Side-chain swaps in a nanobody against a general stress protein

The starting design is a nanobody of 117 residues: QVQLAESGGGLVQPGGSLRLSCSASGGSGIIQFMGWYRQAPGKQRELVASIMLLDDGVTNYADSVKGRFTISRDNVEKRVYLEMNNLKPEDTAVYYCNAGISGTQYWGQGTQVTVSS

Its target is a general stress protein with an FMN-binding split barrel domain, from Actinomycetota: MVRRRGIRAHRASVDVWLDVARATMRARYCLCITDAPGGPRARAVQPFRPDDDLVVHFGTSPHSRKAAEIRRSGRVVLSYLRERDGACVTVRCAAEMLEDAAARRRWFMPFWRAFWPAGPDDPAFVVVRCVPFEIELWDARRRVTPPPFGLAQARLVRDPGGEWRIAAA

This is the structural model for those sequences.
Amino acid sequence: MVRRRGIRAHRASVDVWLDVARATMRARYCLCITDAPGGPRARAVQPFRPDDDLVVHFGTSPHSRKAAEIRRSGRVVLSYLRERDGACVTVRCAAEMLEDAAARRRWFMPFWRAFWPAGPDDPAFVVVRCVPFEIELWDARRRVTPPPFGLAQARLVRDPGGEWRIAAA
Amino acid sequence: QVQLAESGGGLVQPGGSLRLSCSASGGSGIIQFMGWYRQAPGKQRELVASIMLLDDGVTNYADSVKGRFTISRDNVEKRVYLEMNNLKPEDTAVYYCNAGISGTQYWGQGTQVTVSS
Repeated sequence: MVRRRGIRAHRASVDVWLDVARATMRARYCLCITDAPGGPRARAVQPFRPDDDLVVHFGTSPHSRKAAEIRRSGRVVLSYLRERDGACVTVRCAAEMLEDAAARRRWFMPFWRAFWPAGPDDPAFVVVRCVPFEIELWDARRRVTPPPFGLAQARLVRDPGGEWRIAAA
Repeated sequence: QVQLAESGGGLVQPGGSLRLSCSASGGSGIIQFMGWYRQAPGKQRELVASIMLLDDGVTNYADSVKGRFTISRDNVEKRVYLEMNNLKPEDTAVYYCNAGISGTQYWGQGTQVTVSS
């Protein structure tokens, strides 16, 4: 990436940190953390790789406890860990259930026919779309270990217009 | 190498009950789901019941077995059970354990269930 003094230094840091977060967000599993009565609940889900805007999709059951919690709050936190890299990425998202036929066909994996034999039309199958608005990350391998002493987390926040910026931790 | 071991099949009278068990051994991947399919002579293999071992343990049942069959898991071991109640002659089939592990499906050898007078 080519740098220009001042303006590009801030933008370059954003792009670098987004790329670092994206690398860990390719993990096969993540924790899906929801708001629930009595405090947050977490469980593992199988997310698809994020798109260029870091939007994440995953398949689940519309009758699951997490589905009810997501419908109530409209929010989810996705947490990714890659121990070998010393990397943790936590993503706060607006979340919605996608129940239309086009979304279901787009995101249904053939492997899932063993659980959902009717395929994308199975009524026990739904897609959750997670649109990130805040990312916190720490990544030893890729040297995202902000001072002092690597104790602070890198934090990115997305404006309503879709622009990412670095924010104070 | 992942291996699935079924047990509990047999001969039973109509209205009777059986419990099938399936255990997974070998392999190092996280089990995504386990469940049961069945195949009767001259028919295609069909889902009976499945349970997500991730994702809050949600279940999926064939309509023909809802209310009669229950799938459950062992909280400690890589094992699932199929409790089959009020068995009917049309439940006669070979029952296969199925598991999804790290994006790959595995199948057991099958166990015969026969419902006959």

All structures and outcomes here are computed predictions, untested by experiment. Residues are numbered sequentially along each chain, without an antibody numbering scheme.

The binder gathers F33, S50, M52, V58 and N60 around target F115, while its framework residue Y37 hydrogen-bonds to the backbone of target R113 and A114. In the CDR2 loop, L54 lies against target Y29 and A44, D55 forms a salt bridge with target K66, and D56 pairs with target R43, R65 and K66. In CDR3, S102 reaches target R28, and Q105 rests on target F111 and A114. Each design is made from, and compared with, the best so far, called the template.

For binding to the target, is the L54S design a predicted upgrade or a downgrade?

Result: A downgrade. Leucine rests against target Y29 and A44, and with serine the binder has no reliable placement. A small polar side chain probably cannot supply the same nonpolar contact. The starting design remains the template.

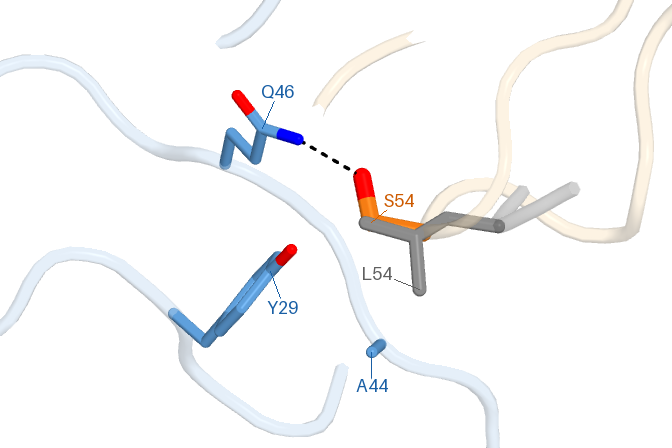
L54S beside target Y29, A44 and Q46, with the old side chain gray, the new one orange and target residues blue. Dashes in these pictures mark polar contacts in a single prediction; only those that persist from model to model count as bonds in the text.

Is S102D predicted to make the binder stickier toward the target?

Result: Yes, likely stickier. Aspartate keeps serine's backbone hydrogen bond to target R28, settles against R28 and Y29, and adds a hydrogen bond to Y29. Binder L54 also gains contact with target V45. A negative hydrogen-bond acceptor plausibly suits this arginine and tyrosine patch. This design becomes the template.

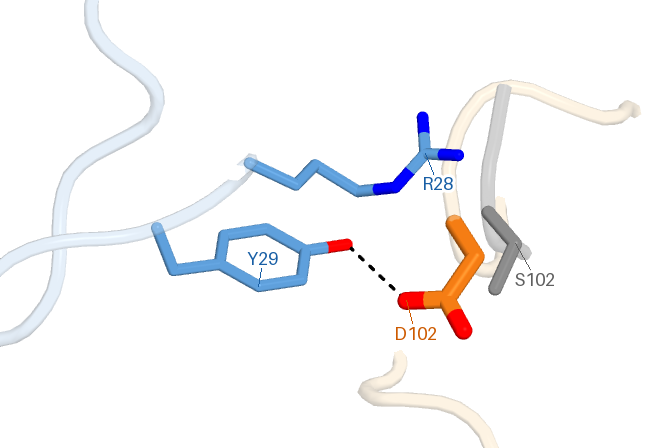
S102D with target R28 and Y29.

Does V58T do anything to predicted binding at all?

Result: Not really, it is about neutral. Valine contacts target S61 and S64, while threonine keeps only S61. The two side chains are similar in size and branching, which may explain the tolerance. The template keeps valine.

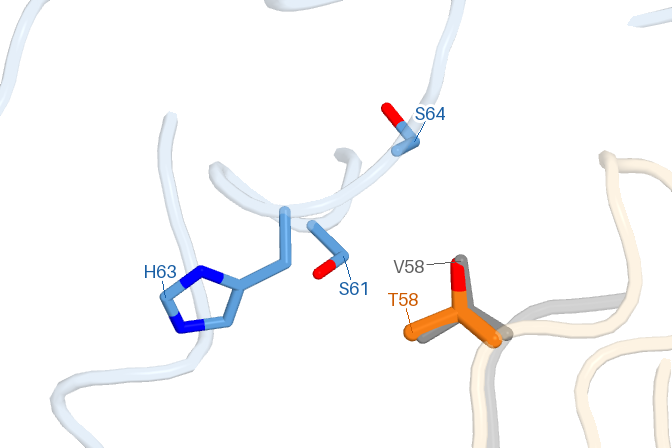
V58T near target S61, H63 and S64.

Does L53I+L54F+D102S+Q105R leave the binder's predicted affinity intact?

Result: No, predicted affinity drops sharply. No dependable binding position emerges. The swaps undo the aspartate at 102, enlarge the residue against target Y29, A44 and V45, and put a positive charge where Q105 meets target F111 and A114. Binder L53 has no lasting contact to lose. The blame cannot be assigned to one swap, and none is kept.

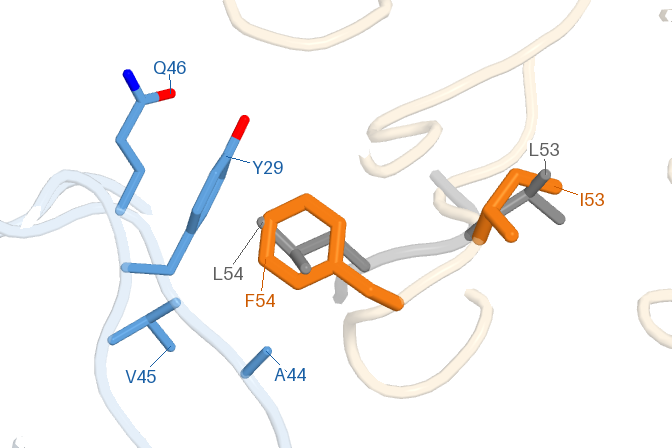
L54F and L53I with target Y29, A44, V45 and Q46.

What happens to computed affinity when F33P+S50R+I51Y+D102Y is introduced?

Result: Computed affinity falls steeply. In the template, F33 and S50 lie against target F115, I51 grazes it, and D102 bonds to target R28 and Y29. The new design cannot be placed with confidence. Losing an aromatic ring while adding bulk nearby could spoil the fit around F115, though the individual effects cannot be separated. The template stays.

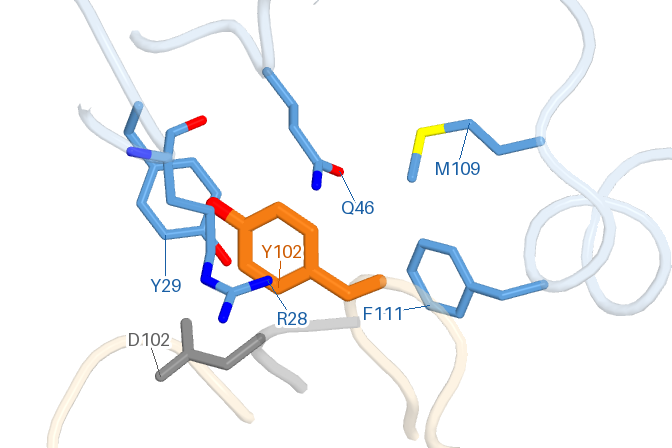
D102Y, laid onto the template's pose, with target R28, Y29 and F111.

Is the L54M+D56S+D102L+G103A design an upgrade or a downgrade for modelled binding?

Result: A large downgrade. Its position on the target is uncertain. D56S removes the charge that pairs with target R43, R65 and K66, and D102L removes the group that hydrogen-bonds to target Y29. Both losses are plausible causes, but reshaping L54 or adding a methyl group at 103 may also contribute. All are discarded.

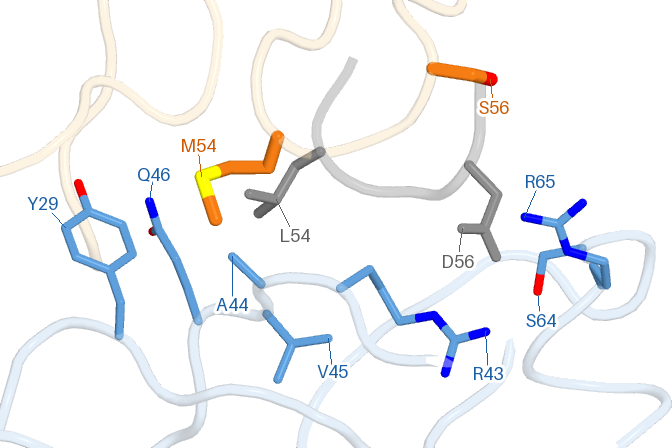
L54M and D56S with target Y29, R43, A44 and R65.

Is M52F expected to make the binder stickier?

Result: No, likely far less sticky. Methionine lies against target F115, and with phenylalanine no convincing complex forms. Pairing two aromatic rings can look attractive, but this spot may need a flexible chain that bends around the target's ring. The template keeps methionine.

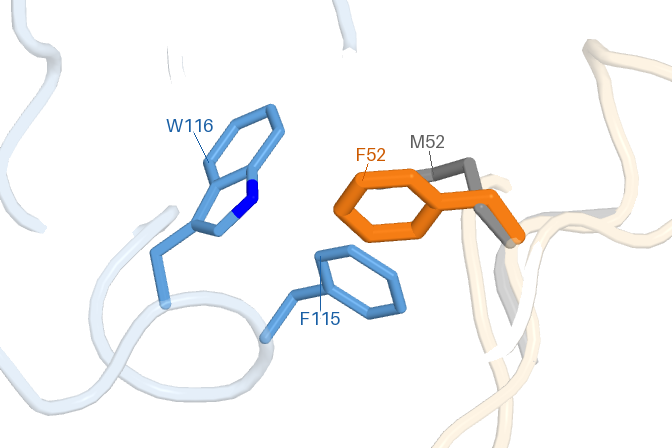
M52F, superimposed on the template's pose, with target F115 and W116.

Does M52F+V58T+D102G+G103D do anything to predicted binding?

Result: Yes, it greatly weakens predicted binding. The binder again lacks a trustworthy placement. M52F is very damaging alone and could be enough, whereas V58T alone is neutral. Moving the aspartate from 102 to 103, where glycine only brushes target R28 and F111, brings no rescue. The template is unchanged.

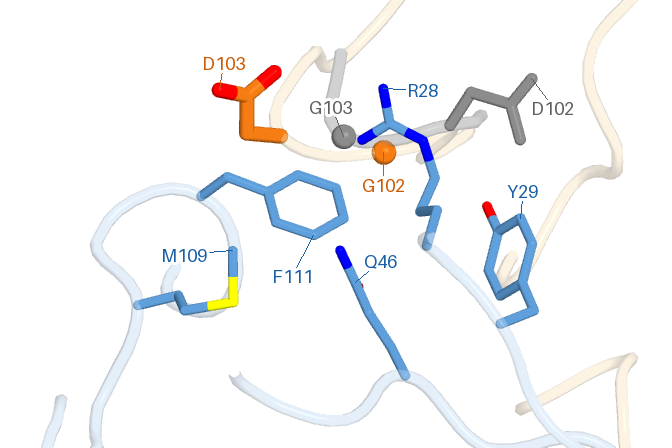
D102G and G103D, laid onto the template's pose, with target R28, Y29 and F111.

Does L54S leave predicted affinity intact now that the template carries D102?

Result: No, predicted affinity drops a long way. Leucine here touches target Y29, A44 and V45, and the serine design finds no reliable seat. Serine fares poorly in both backgrounds, suggesting that the gain at 102 cannot replace this nonpolar contact. Leucine stays.

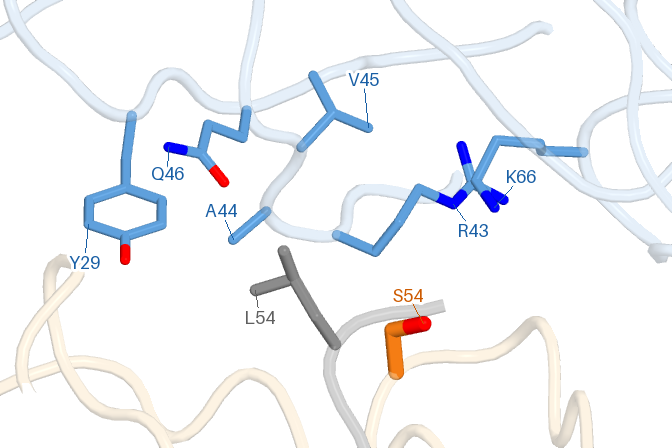
L54S among target Y29, A44, V45 and Q46.

What happens to modelled affinity when F33L is introduced?

Result: Modelled affinity falls sharply. Phenylalanine spans target F111, A114 and F115, while the leucine design has no clear binding position. Leucine is also hydrophobic, so the broad, flat shape of the ring probably matters against this helical surface. The template keeps F33.

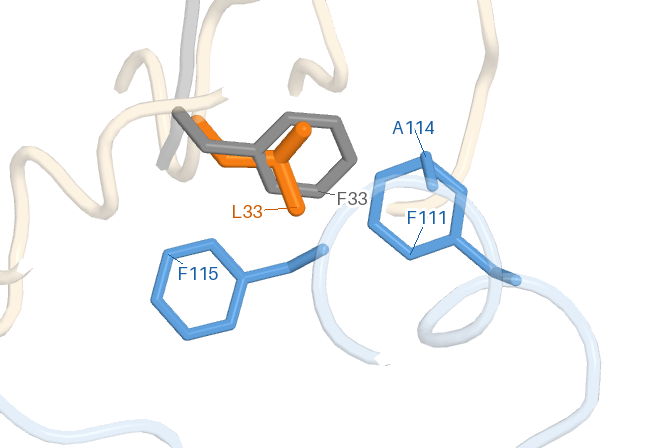
F33L facing target F111, A114 and F115.

For predicted binding, is the Q105N design an upgrade or a downgrade?

Result: An upgrade. Glutamine rests on target F111 and A114, whereas asparagine hydrogen-bonds to the F111 backbone. The shorter chain may hold its amide at a better distance. Binder Q32 also changes partners, giving up target Y29, Q46 and F111 for a hydrogen bond to W112. The template now carries S102D+Q105N.

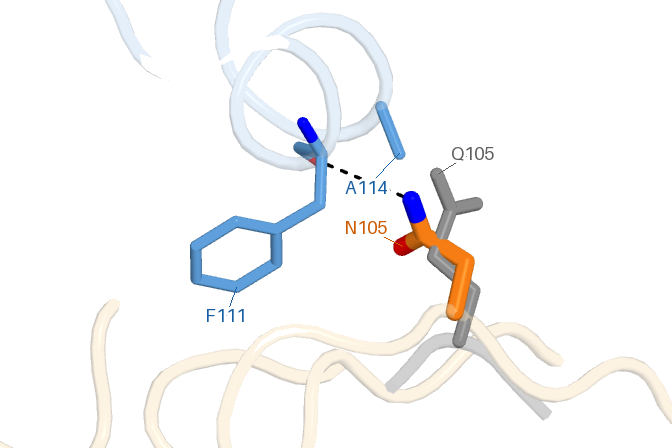
Q105N with target F111 and A114.

Is L53I+V58T+G103P+T104R predicted to make the binder stickier?

Result: Yes, likely stickier. The swapped residues' own contacts do not explain why: I53 makes no steady contact, T58 only skims target S61, S64 and F115, and P103 and R104 graze target F111 as their predecessors do. Elsewhere, binder Q32, F33 and D56 gain packing against target Q46, W112 and R43, respectively, while D102 loses its packing on target R28 and its hydrogen bond to Y29. Proline might stiffen CDR3 usefully, but no single swap can be credited. All four enter the template.

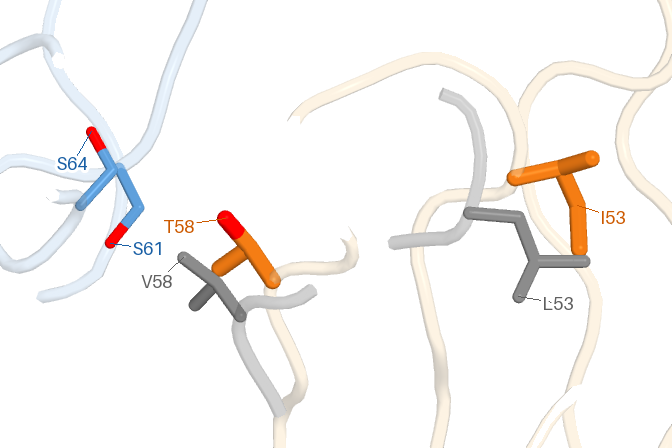
V58T and L53I with target S61 and S64.

Does Q32R do anything to computed binding at all?

Result: Yes, it weakens computed binding. Glutamine touches target Q46 and hydrogen-bonds to W112. Arginine instead leans on W112 and bonds to the backbone of target G59. Binder D55 gains a backbone hydrogen bond with target A44 and T58 gains contact with target S61, while D56 loses its packing against target R43. The longer, charged side chain may fit less well despite these new contacts. Glutamine stays.

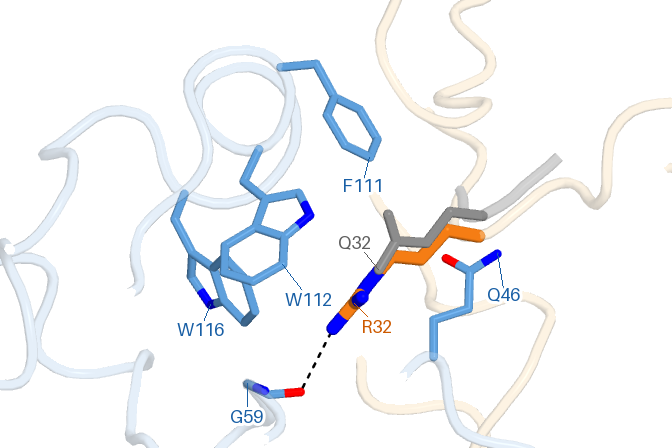
Q32R with target Q46, G59 and W112.

Does Q32P leave the binder's expected affinity intact?

Result: No, expected affinity drops. Proline only brushes target Y29 and Q46, and its side chain cannot hydrogen-bond to W112. A new bond from binder D102 to target Q46 apparently does not compensate. Arginine and proline both lose the W112 bond, which suggests that it matters. The template is unchanged.

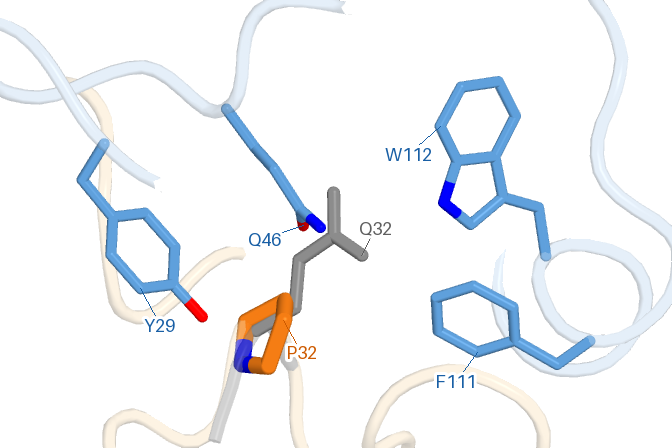
Q32P with target Y29, Q46, F111 and W112.

What happens to predicted affinity when D102G is introduced?

Result: Predicted affinity falls greatly. In this template the aspartate lies against target F111, which glycine hardly reaches, and binder D56 also loses its packing against target R43. These changes seem small for so large a drop, so glycine may also loosen the loop. Aspartate stays.

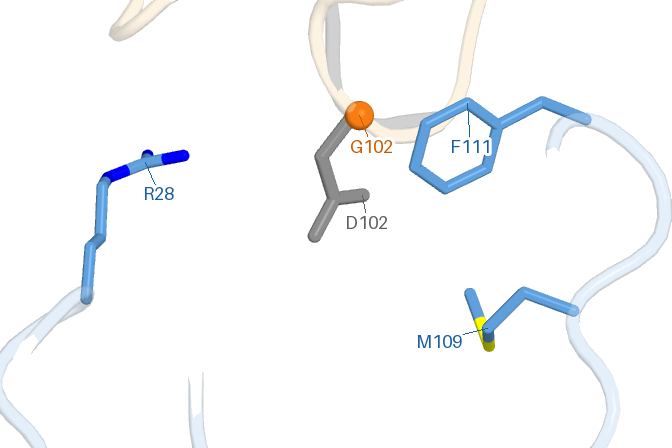
D102G with target R28, M109 and F111.

The best design overall carries L53I+V58T+S102D+G103P+T104R+Q105N. It is predicted to bind far better than the starting design, with a confidently modelled interface.

Its sequence is: QVQLAESGGGLVQPGGSLRLSCSASGGSGIIQFMGWYRQAPGKQRELVASIMILDDGTTNYADSVKGRFTISRDNVEKRVYLEMNNLKPEDTAVYYCNAGIDPRNYWGQGTQVTVSS

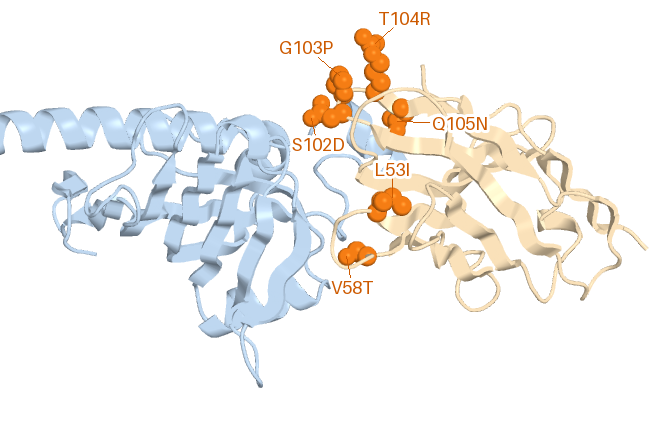
The whole final complex, with the target pale blue, the binder pale orange and side chains that differ from the start as orange spheres.

The predictions favor a binder that fits closely around the target's aromatic stretch of F111, W112, F115 and W116. That means an aromatic ring at binder position 33 and a flexible methionine at 52, with Y37, N60 and a short amide at 105 hydrogen-bonding to the target backbone. Glutamine is preferred at 32, where it bonds to target W112.

They also favor leucine at binder position 54, which ends up against target Q46, and aspartate at 102, which ends up against target F111. Acidic side chains at 55 and 56 complement target K66 and R43, although neither is tested alone. Position 58 accepts valine or threonine, and I53, P103 and R104 are supported only as part of a group. The swaps to avoid, on these predictions, are leucine at 33, phenylalanine at 52, serine at 54, glycine at 102, and arginine or proline at 32.